# Antibody variants against a glyoxalase-like domain-containing protein

The target is a glyoxalase-like domain-containing protein from Actinomycetes.

Target sequence: MARLKDVVFDCRHPASLARFWAAALDGYRIAPYDGTEPFDPEDDPTVLVEGGSPRLWFQLVPESKIVKNRVHLDVRCDDLDAESRRLTALGARVVEYVEDWIVMADPEGNEFCLQGP

Starting Fv, with heavy (HC) and light (LC) chains each numbered sequentially: VH: QVQLVQSGAEVKKPGASVKVSCKASGYTLNLVYSHWVRQAPGQGLEWMGYINLVSDSTKYAQNFQDRVTMTRDTSISTAYMELSRLRSDDTAVYYCARDELISLRPIPLAYWGQGTTVTVSS VL: DIVMSQSPSSLSASVGDRVTITCKSSQSLRWYSEDLYRLAWYQQKPGKSPKLLIYWHSNRASGVPDRFSGSGSGTDFTLTISSLQPEDFATYYCQQFRGPYTFGQGTKLEIK

All structures and binding effects described here are computed predictions, not laboratory measurements.

## Round 1: HC Y33->F

Problem: What happens when this CDR-H1 tyrosine loses its hydroxyl?

Solution: Computed binding holds steady, and the starting design stays. Tyrosine hydrogen-bonds to the target's D43 backbone and touches P45, whereas phenylalanine lies against target F39, D43, P45 and L60. Broader packing may offset the lost bond.

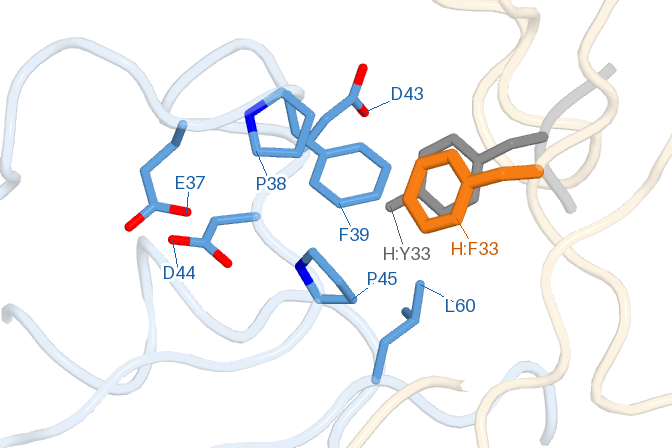
HC Y33->F (old side chain gray, new orange), with target residues in blue, including F39, D43, P45 and L60. In every panel, a dashed line is a polar contact in that particular model; the description keeps to bonds found in a majority of the models.

## Round 2: LC P100->F

Problem: How does an aromatic ring fare in place of this CDR-L3 proline?

Solution: It leaves computed binding about level and is not kept. Proline grazes target F39, and phenylalanine finds no lasting partner, suggesting that neither contributes much.

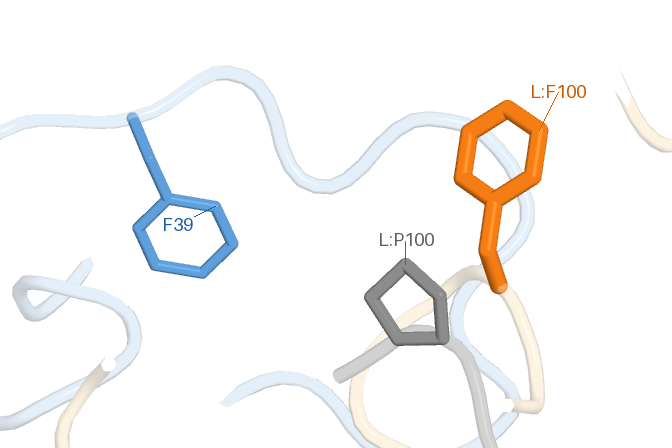
LC P100->F with target F39.

## Round 3: LC R30->H

Problem: Does exchanging this CDR-L1 arginine for histidine matter?

Solution: Computed binding hardly moves, so arginine stays. Histidine loses only a faint contact with target D34, probably too marginal to count.

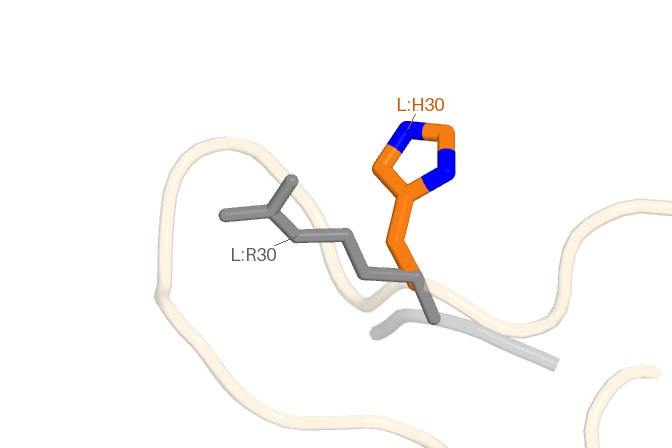
LC R30->H, with no target residue close enough to draw.

## Round 4: LC R98->Y

Problem: What follows when CDR-L3 trades a charge for a ring?

Solution: The change is set aside, with computed binding much the same. A salt bridge to target D34 gives way to glancing contacts with target Y33, D34, T36 and F39. New packing elsewhere, including HC V54 against target P62, may compensate.

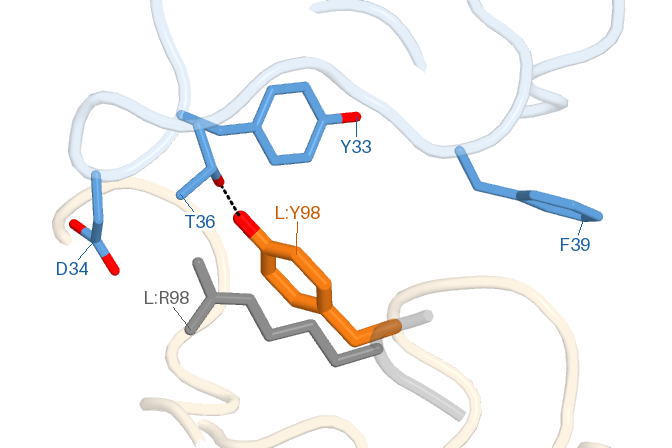
LC R98->Y with target Y33, D34, T36 and F39.

## Round 5: HC V32->L + LC Q27->H

Problem: What comes of a longer side chain in CDR-H1 and a histidine in CDR-L1?

Solution: Computed binding goes up, and both changes carry forward. Valine reaches only target L60, while leucine spans L60, V61 and P62. The pose shifts, bringing HC V54 against target R12 and L60. Neither residue at LC 27 holds a contact, so leucine's hydrophobic reach is the likelier cause, though it is not tested alone.

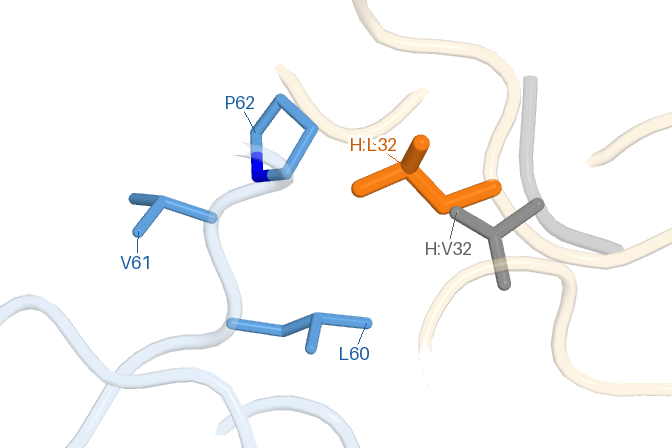
HC V32->L with target L60, V61 and P62.

## Round 6: HC L32->F + HC L104->I + HC P106->E + LC R98->W

Problem: How do these CDR-H1, CDR-H3 and CDR-L3 changes compare with the best design so far?

Solution: Computed binding goes down sharply, and none is kept. Beforehand, HC L104 rests against target T46, W57 and Q59, HC L32 covers target L60 to P62, and LC R98 pairs with target D34. The variant cannot be placed reliably, so contacts cannot explain the drop.

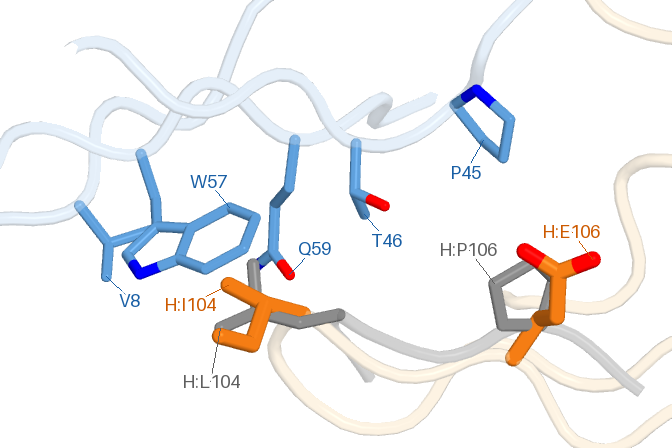
HC L104->I + HC P106->E with target V8, P45, T46, W57 and Q59.

## Round 7: HC P106->L

Problem: What if this CDR-H3 proline becomes leucine?

Solution: Up goes computed binding, making this the best design so far. Proline skims target P45 and T46, and leucine only P45, so direct contact explains little. Removing proline's backbone constraint may let the loop settle, since HC L104 now reaches target V8.

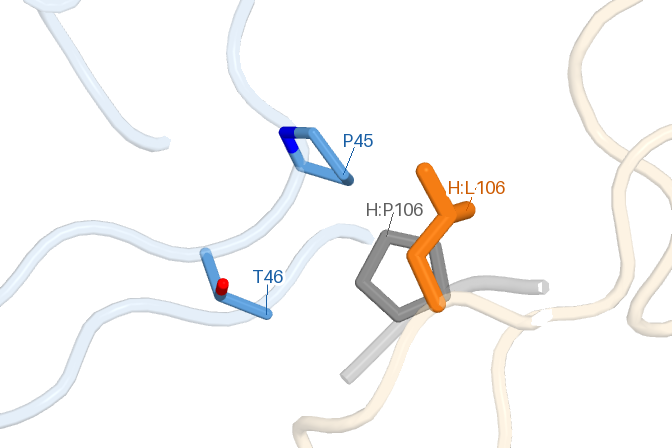
HC P106->L with target P45 and T46.

## Round 8: HC Y33->H + HC N52->Y + LC R30->H + LC R98->N

Problem: What results from new rings in CDR-H1 and CDR-H2 and two fewer LC arginines?

Solution: The set sends computed binding down and is dropped. In a shifted pose, HC H33 still bonds to the target's D43 backbone, but HC Y52 loses asparagine's hydrogen bond to that residue. LC N98 gives up the salt bridge to target D34. These losses may add up.

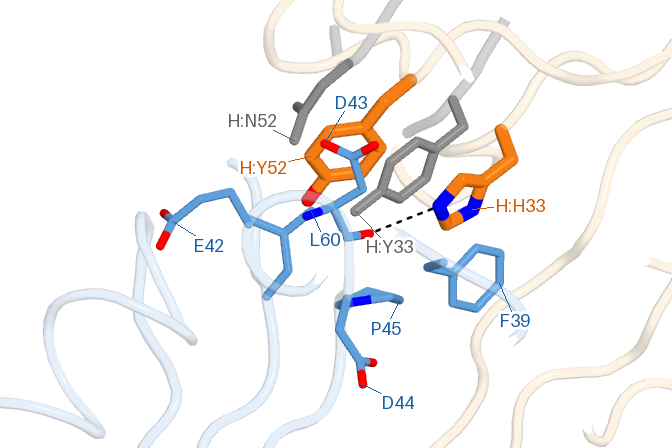
HC Y33->H + HC N52->Y with target residues including F39, D43 and P45.

## Round 9: HC N52->R

Problem: How does a positive charge fare at this CDR-H2 position?

Solution: Computed binding goes down, so asparagine remains. It both packs against target D43 and hydrogen-bonds to it, whereas arginine bonds to the target backbone at E42 and D43 without forming a salt bridge. A short polar side chain seems to fit better.

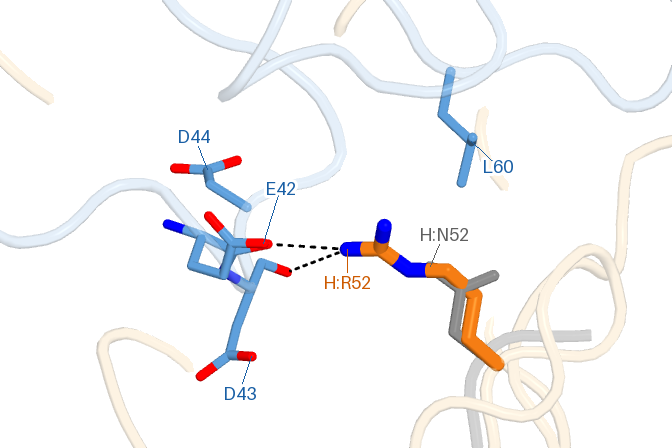
HC N52->R with target E42, D43, D44 and L60.

## Round 10: HC L29->M + HC N52->K + HC L101->W + HC L104->V

Problem: What is the effect of these changes across all three HC loops?

Solution: Computed binding goes down steeply, and the set is discarded. The pose moves, and HC V104 touches only target Q59, where leucine also reaches V8, T46 and W57. HC W101 exchanges packing against target P45 and L60 for a hydrogen bond to the L60 backbone. Lost packing plausibly outweighs HC K52's new salt bridge to target D43.

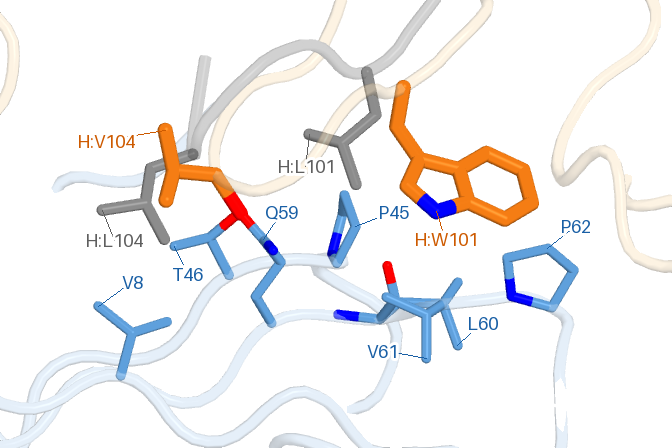
HC L104->V + HC L101->W with target residues including V8, P45, Q59 and L60.

## Round 11: HC Y33->N

Problem: What happens when a small amide replaces this CDR-H1 ring?

Solution: This change takes computed binding far down and is rejected. Asparagine keeps neither tyrosine's packing against target P45 and L60 nor its bond to the D43 backbone, and HC N52 also loses its bond to target D43. Since phenylalanine is tolerated, the ring appears to be what matters.

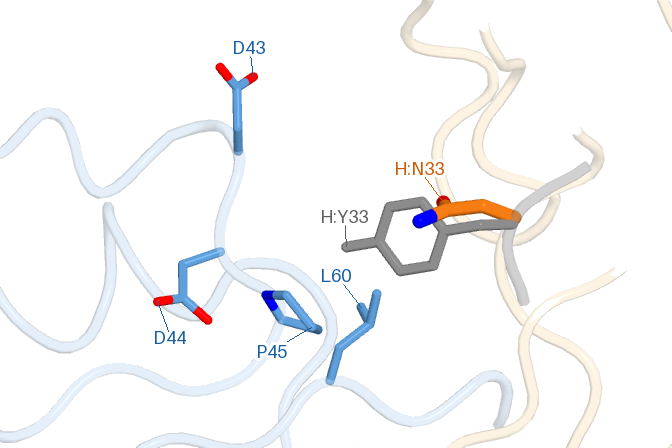
HC Y33->N with target D43, D44, P45 and L60.

## Round 12: HC Y33->F + LC H27->Q + LC S28->L + LC P100->I

Problem: How do more hydrophobic residues in CDR-H1, CDR-L1 and CDR-L3 fare alongside a restored glutamine?

Solution: Computed binding goes up, and all four changes enter the best design so far. HC F33 retains the packing against target P45 and L60. LC L28 rests against target D34, which serine only brushes, and LC Y32 gains hydrogen bonds to the target backbone at Y33, G35 and T46. LC Q27 and I100 make no lasting contact. A better-seated CDR-L1 may be responsible, but no single change can be credited.

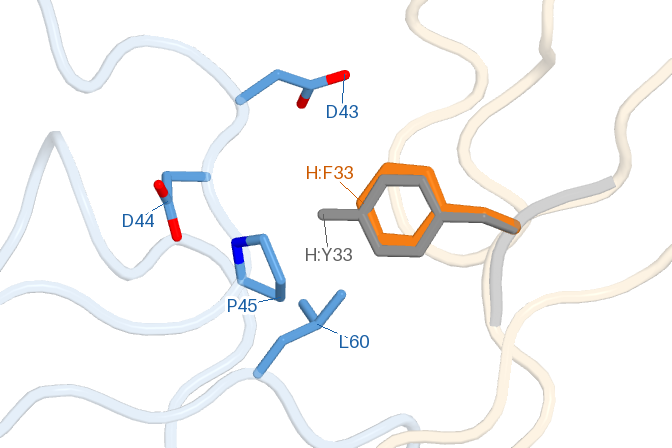
HC Y33->F with target D43, D44, P45 and L60.

## Round 13: HC Y50->K + HC N52->H + HC S57->R + HC L104->S

Problem: What does a more basic CDR-H2 do together with a serine in CDR-H3?

Solution: Computed binding goes down heavily, and nothing carries forward. The changes replace HC Y50 and N52, both hydrogen-bonded to target D43, and the leucine lying against target V8, T46, W57 and Q59. Either disruption could matter, but no trustworthy pose emerges to show the new contacts.

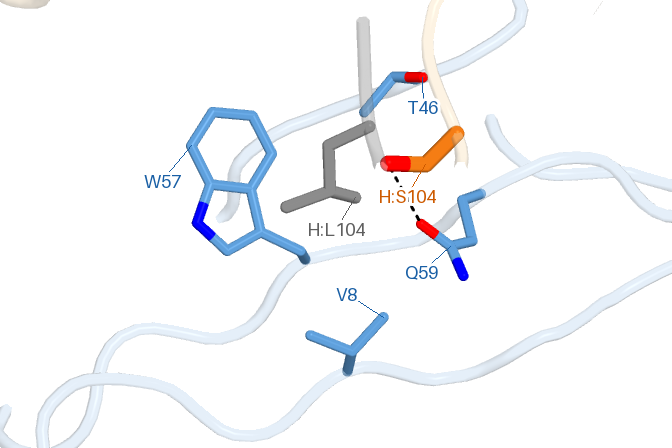
HC L104->S with target V8, T46, W57 and Q59.

## Round 14: HC L29->F + HC N52->Q + HC A110->P + LC L28->S

Problem: What follows from one change in each HC loop and a return to serine in CDR-L1?

Solution: With computed binding going down, the set is left behind. HC F29 gains packing against target P62 and E63, but HC Q52 leaves target D43 for L60. Target D34 also loses its snug contact with LC 28 and its salt bridge to LC R98. A looser hold on both aspartates may explain the decline.

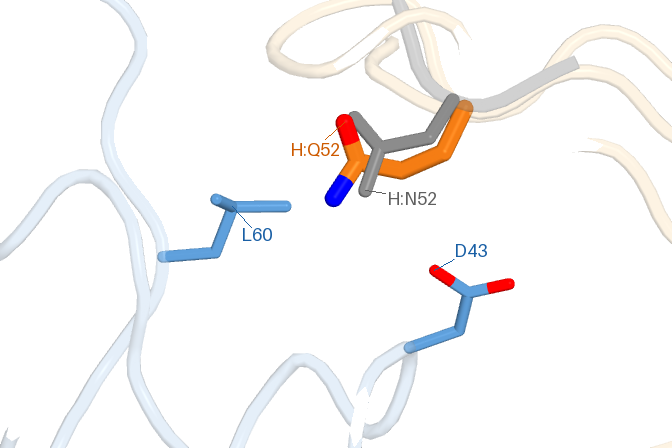
HC N52->Q with target D43 and L60.

## Round 15: HC A110->P

Problem: What does this CDR-H3 proline do alone?

Solution: Computed binding is essentially unchanged, and alanine stays. Neither residue steadily touches the target, which suggests that the previous round's decline comes from its other changes.

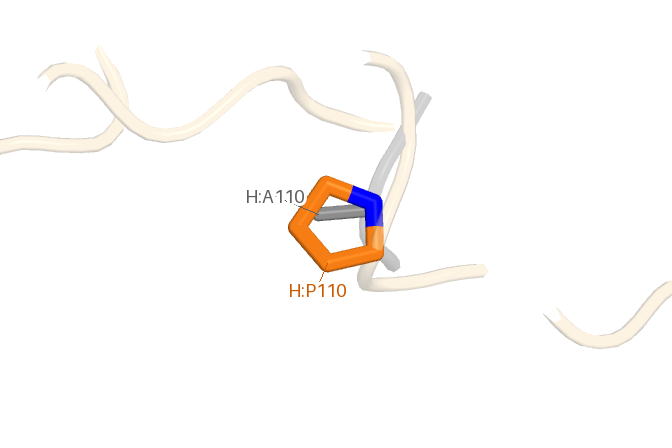
HC A110->P, with no target residue near enough to show.

## The best design overall

The round 12 design ranks highest, differing from the start by HC V32->L + HC Y33->F + HC P106->L + LC S28->L + LC P100->I. Its computed binding is far above the start's, and its interface is predicted with moderate confidence.

Final sequence: VH: QVQLVQSGAEVKKPGASVKVSCKASGYTLNLLFSHWVRQAPGQGLEWMGYINLVSDSTKYAQNFQDRVTMTRDTSISTAYMELSRLRSDDTAVYYCARDELISLRLIPLAYWGQGTTVTVSS VL: DIVMSQSPSSLSASVGDRVTITCKSSQLLRWYSEDLYRLAWYQQKPGKSPKLLIYWHSNRASGVPDRFSGSGSGTDFTLTISSLQPEDFATYYCQQFRGIYTFGQGTKLEIK

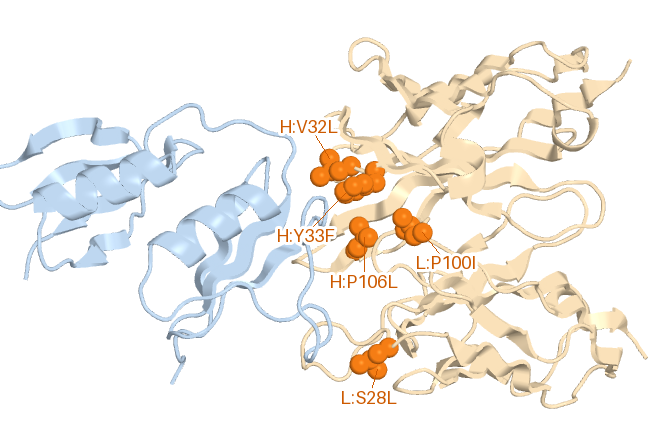
The final complex, with the target pale blue, the binder pale orange and side chains that differ from the start as orange spheres.

## What this target wants from a binder

The predictions favor hydrophobic cover over target P45 and L60 to P62, supplied by an aromatic ring at HC 33, valine at HC 54 and leucines at HC 32, 101 and 106. Leucine also suits HC 104, against target V8, T46, W57 and Q59.

Target D43 is best served by neutral hydrogen-bond donors, HC Y50 and N52. Target D34 meets LC L28 and R98, although tyrosine is tolerated at LC 98. The rings of LC W31 and Y32, never varied here, lie against target W57.

The predictions argue most directly against asparagine at HC 33 and arginine at HC 52. Replacing HC L104 also looks risky: every variant that does so has far lower computed binding, though each carries other changes too.